The starting design is an 89-residue minibinder that sits against a STAS domain-containing protein from an unclassified Synechococcus, meeting a largely helical surface mainly through its first three helices.

Target: MSSVHVLSPTGILNGESGEALEEQIRTALESTTSPLLVDCSALTFMDSSGFGHLVVALKLARQQQRDLFLCGLSAQLLMVLQLTGTDKVFRMFESRQDCEDSLAATS

Starting binder: DEEDDEELDDEEIDEYLDELLSEEALDALDAILELLAKKMKLDDGKGIDIDKVVKLIAEKRDEFTEALKGGNPEKARELFEKVIEEAAQ

Here is the predicted structure of the unmutated complex.
Amino acid sequence: MSSVHVLSPTGILNGESGEALEEQIRTALESTTSPLLVDCSALTFMDSSGFGHLVVALKLARQQQRDLFLCGLSAQLLMVLQLTGTDKVFRMFESRQDCEDSLAATS
Amino acid sequence: DEEDDEELDDEEIDEYLDELLSEEALDALDAILELLAKKMKLDDGKGIDIDKVVKLIAEKRDEFTEALKGGNPEKARELFEKVIEEAAQ
């Protein structure tokens, strides 16, 4: 039975919290084989440094052929992804439940 | 080949992500995000319609990504100011 490893950052995704999230993802990639989900529903803003760390985390997952998903994006976070064109690269779900439902249907 | 030719393949995606991580691209993005944060603060409850901003950015996606890849904060700021003006109408 598949599960997803969920990371739930809060507040502003900036240089410090982005670095912490990146490290949590690096650790999760080593400790589980599950897909990773960043639940963004408690994030209110992402600055350029936070975005950079999120991209590094995506690259780490891709290098290991692992999935990194997002859910619960606010309009501001979605705007950052659209500005950078990464909304076409990240797989996004409306909610954690939608992500879990999607994975159960395909696994 | 039909599978992913319309969209970038894995190597092309990874190269694009590397370009976005350049100091120049992140500086240009920072210029846009500073403008947004100021607009959200200054307008207090009469704020900009963020959903409309998101839609307009999506319509100009190629221009924004080109400005960010080139590390051109003035162009990125100019594009974003036009979006803000249009969203306020």

Binder helix 1 lays leucines across target F51, V55 and L58 and pairs aspartates with target K59 and R62. Helices 2 and 3 gather around target M79, L83 and T84. All structures here are computed models of the complex, and the binding outcomes are predictions drawn from them, not measurements. Each variant is compared with the parent sequence, the best design up to that point.

Binder D10, in helix 1, forms a salt bridge and a backbone hydrogen bond with target R62. What does D10E do?

Prediction: Binding is expected to stay about the same. E10 keeps both interactions, suggesting that the flexible arginine accommodates either length of acidic side chain.

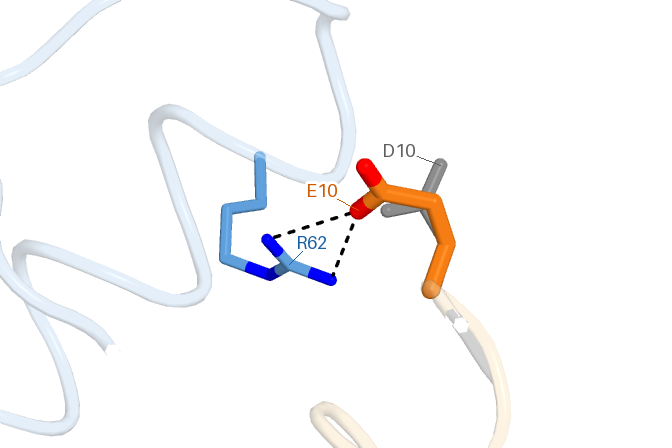
D10E beside target R62, with the old side chain gray, the new one orange and target residues blue. Throughout, dashed lines are the polar contacts of just the one model drawn; the text goes by what most predictions agree on, which may be fewer bonds.

Binder L17, further along helix 1, rests against target V55, L58 and K59. How does L17W fare?

Prediction: The mutation is predicted to impair binding. W17 keeps these neighbors and adds target V89, but binder I13 loses V89, and target R62 loses its hydrogen bond with binder D10 and salt bridge with D14. The bulky ring probably displaces the helix.

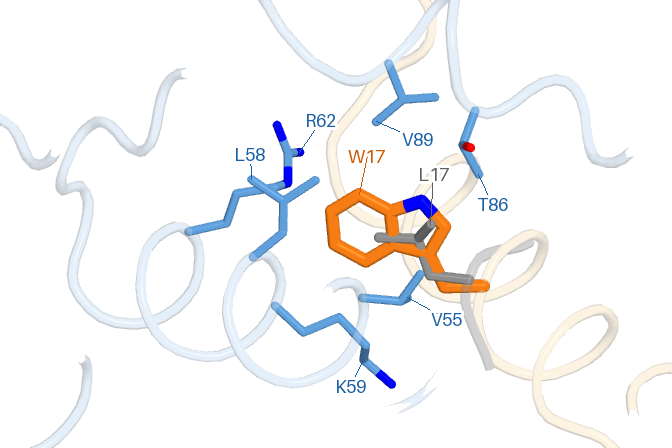
L17W among target V55, L58, K59, R62 and V89.

In helix 2, binder D30 hydrogen-bonds to target S48. What follows from D30L?

Prediction: Modelled binding changes little. L30 leans on S48 without the hydrogen bond, while binder L26 gains a backbone hydrogen bond to that serine, which may compensate.

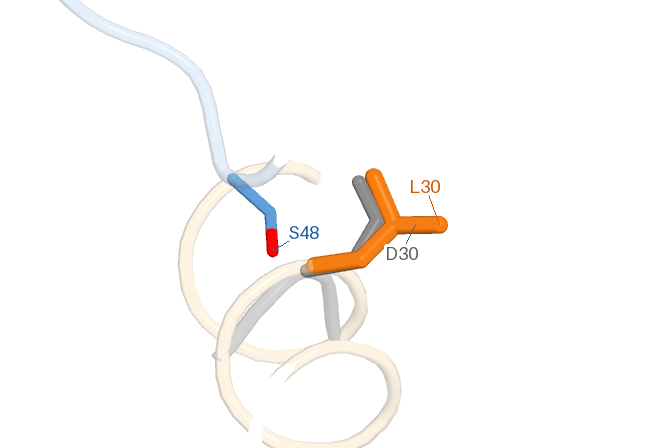
D30L next to target S48.

Binder A58, in helix 3, only grazes target Q82. Does A58S matter?

Prediction: No real change in binding is expected. S58 is just as marginal, and its hydroxyl apparently finds no partner on the target.

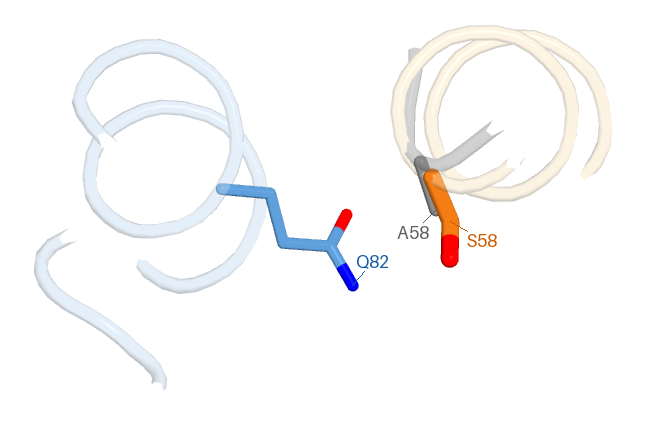
A58S near target Q82.

Binder V54, also in helix 3, lightly brushes target A75, L78, M79 and Q82. What about V54I?

Prediction: This variant is predicted to improve binding and becomes the parent sequence. I54 settles against target L78 and M79, its extra carbon probably closing a gap between nonpolar surfaces.

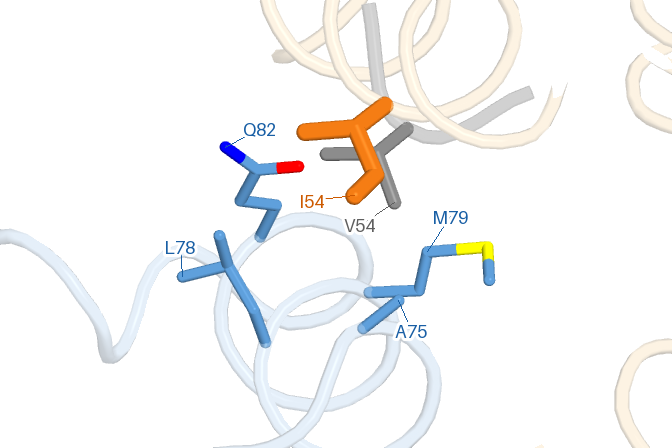
V54I with target A75, L78, M79 and Q82.

Binder F64, in helix 3, lies against target L83. What happens with F64T?

Prediction: Impaired binding is predicted. T64 still touches L83, but binder I54 loses target L78 and M79, despite new contacts elsewhere. The aromatic ring may help hold helix 3 in position.

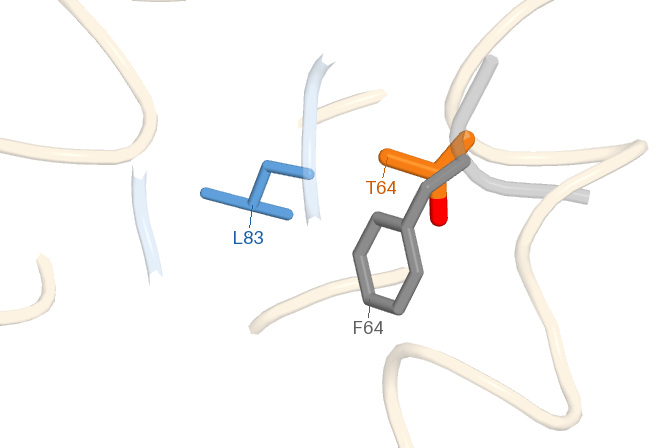
F64T beside target L83.

Binder L29, in helix 2, nestles among target S48, F51 and T84. How does L29K compare?

Prediction: It is predicted to impair binding severely. K29 retains only F51, and binder L20 loses target T84. Burying a charge in this largely nonpolar spot is likely costly.

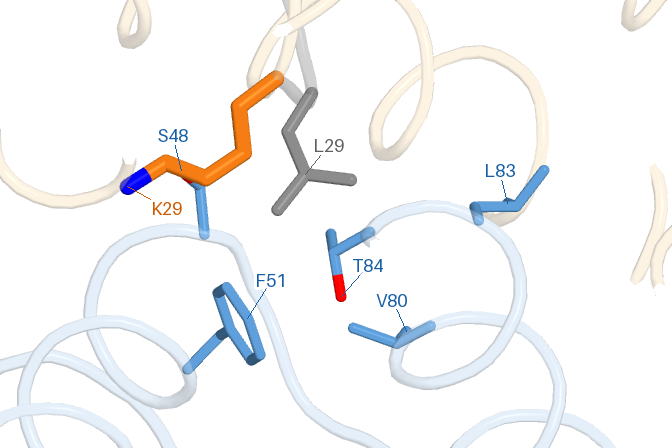
L29K among target S48, F51, V80, L83 and T84.

Back in helix 1, binder L17 meets target V55, L58 and K59. What does L17M bring?

Prediction: Computed binding stays about level. M17 preserves those contacts and also reaches target R62. A flexible side chain close to leucine's size seems to fit where tryptophan crowds.

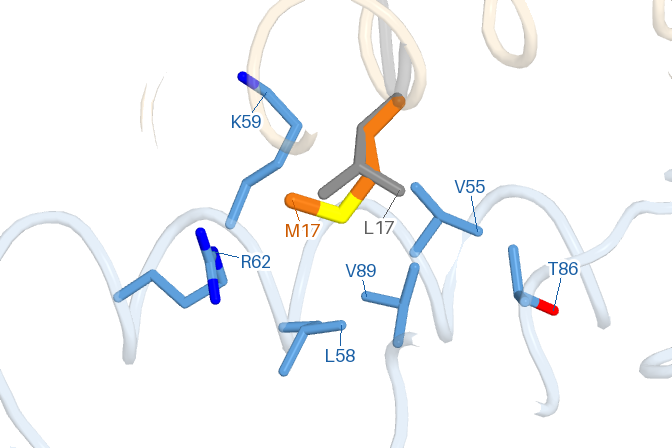
L17M with target V55, L58, K59 and R62.

Nearby, binder L20 spans target F51 and T84. What is the effect of L20G?

Prediction: The change is predicted to impair binding. G20 makes no lasting target contact, and binder I13, L17 and L21 also lose some packing. Glycine removes hydrophobic surface and may loosen the helix.

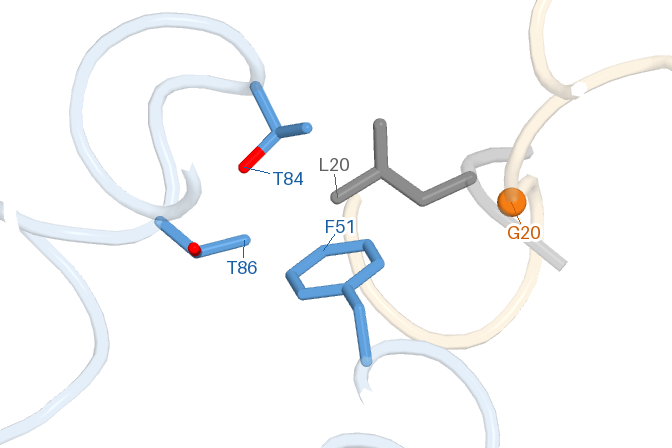
L20G near target F51, T84 and T86.

With binder F64 lying against target L83, how does F64V turn out?

Prediction: Valine is predicted to impair binding. V64 still reaches L83, so being nonpolar and in contact is apparently no substitute for the ring's bulk.

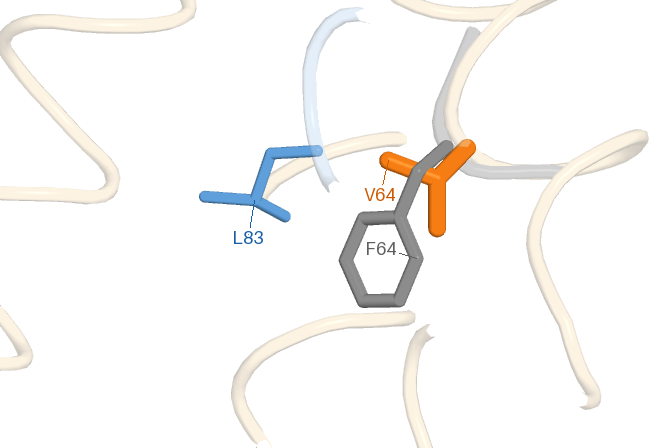
F64V beside target L83.

In the parent sequence, binder L68 of helix 3 touches target T84. What does L68F change?

Prediction: Binding is expected to be much the same. F68 contacts both target L83 and T84, but binder I32 loses L83 and I54 loses target L78. The gain and losses may cancel.

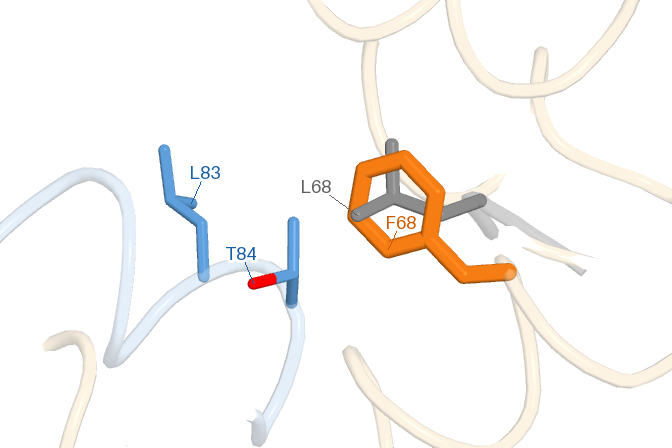
L68F with target L83 and T84.

Binder L29 sits among target S48, F51 and T84. Where does L29Y lead?

Prediction: A large impairment of binding is predicted. Y29 keeps S48 and F51, gives up T84 and reaches target D47 and V80, while binder L33 loses V80. Like lysine, tyrosine is probably too long and polar for a space that suits leucine.

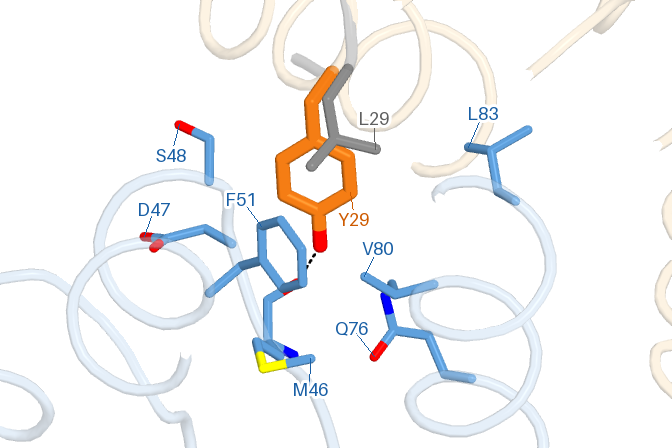
L29Y among target D47, S48, F51 and V80.

Binder F64 has target L83 as its partner. What comes of F64L?

Prediction: This mutation too is predicted to impair binding. L64 only skims L83, and binder I54 loses target L78. Together with threonine and valine, this suggests that the position needs phenylalanine's size or flat shape.

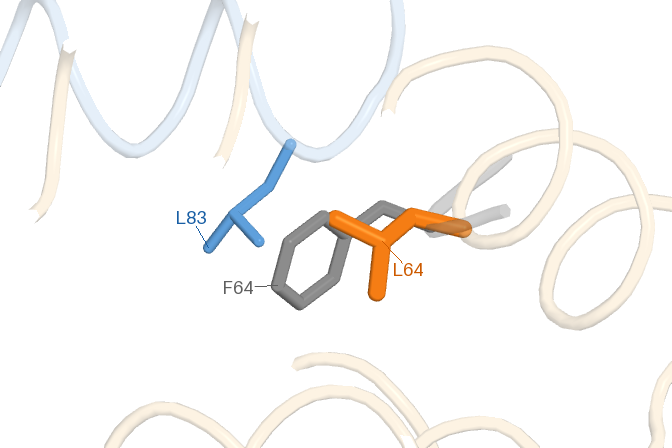
F64L beside target L83.

Binder L68 still rests on target T84. How does L68I perform?

Prediction: It is predicted to improve binding greatly, and V54I/L68I becomes the parent sequence. I68 contacts target L83 instead of T84. Branching closer to the backbone may give a snugger hydrophobic fit, though the contacts alone do not explain so large a gain.

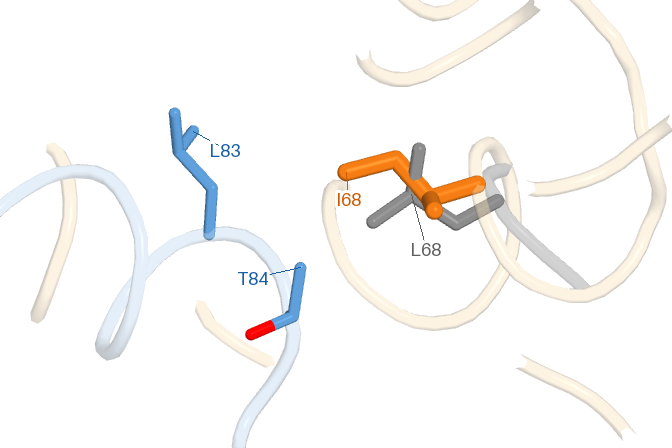
L68I with target L83 and T84.

Binder I48 lies in a loop, with no persistent target contact. Does I48L make a difference?

Prediction: Modelled binding is essentially unchanged. L48 also stays off the target, which probably explains why the swap is tolerated.

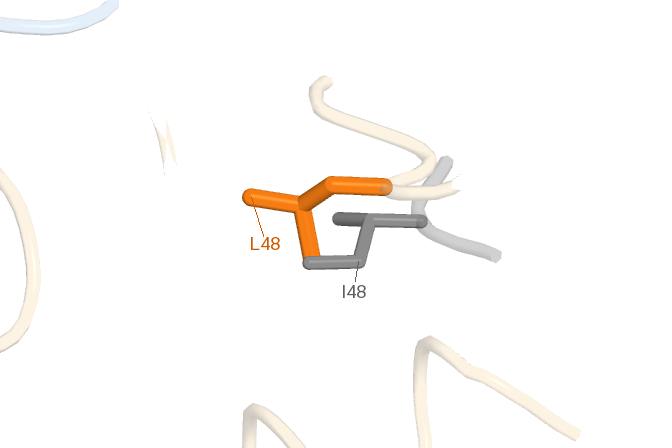
I48L, with no target residue close enough to draw.

Binder D4, in a loop near the N-terminus, has no regular partner on the target. What does D4A do?

Prediction: Binding is expected to hold steady. A4 finds no partner either, so the lost charge seems unimportant to the interface.

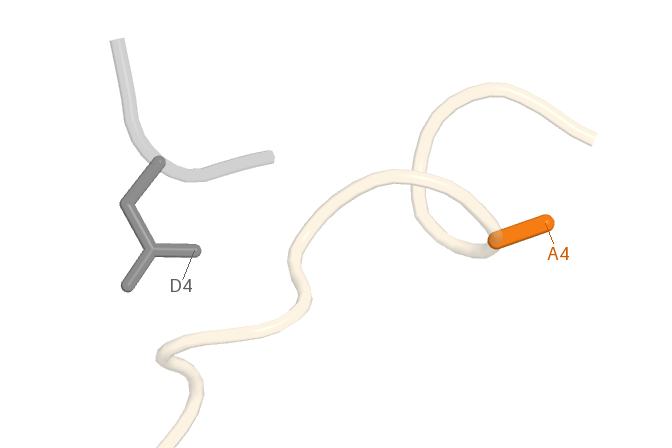
D4A, with the old binder laid onto the new pose and no target residue near enough to show.

Binder D30 offers its hydrogen bond to target S48. What results from D30I?

Prediction: Isoleucine here is predicted to impair binding. As with leucine, the new side chain touches S48 and binder L26 gains a backbone hydrogen bond to it, but now binder M40 loses target Q76. Since leucine is tolerated, isoleucine's branching near the helix backbone is a likelier cause than the missing charge, although the parent sequences differ.

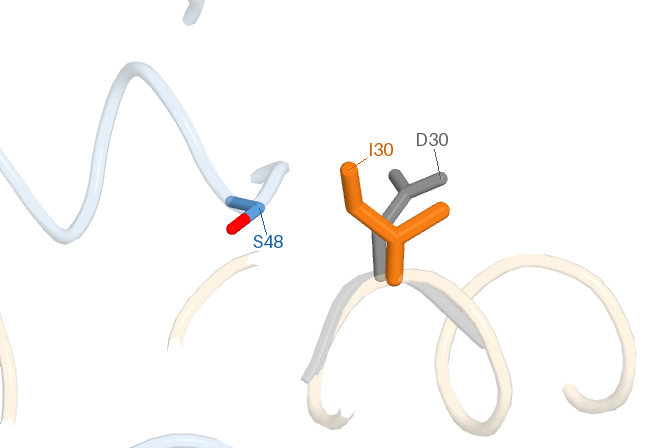
D30I next to target S48.

The best design overall is V54I/L68I. Its interface is confidently modelled, and it is predicted to bind far better than the starting design.

Final binder: DEEDDEELDDEEIDEYLDELLSEEALDALDAILELLAKKMKLDDGKGIDIDKVIKLIAEKRDEFTEAIKGGNPEKARELFEKVIEEAAQ

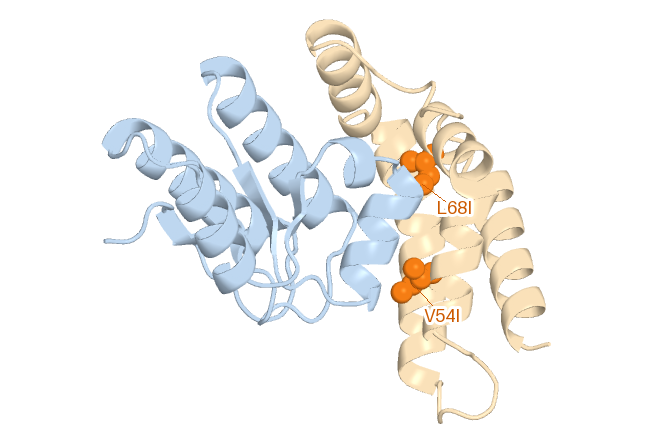
The final complex, with the target pale blue, the binder pale orange and the side chains changed by V54I/L68I as orange spheres.

For this target, the predictions favor closely fitted hydrophobic side chains around target F51 and the stretch from L78 to T84. On the binder, that means isoleucine at 54 and 68, phenylalanine at 64, leucine at 20 and 29, and leucine or methionine at 17. Acidic residues in helix 1 complement target K59 and R62, with either aspartate or glutamate serving at binder position 10, while positions 4, 48 and 58 tolerate the mutations tried. The predictions argue against tryptophan at 17, glycine at 20, charged or bulky polar residues at 29, isoleucine at 30 and smaller side chains at 64.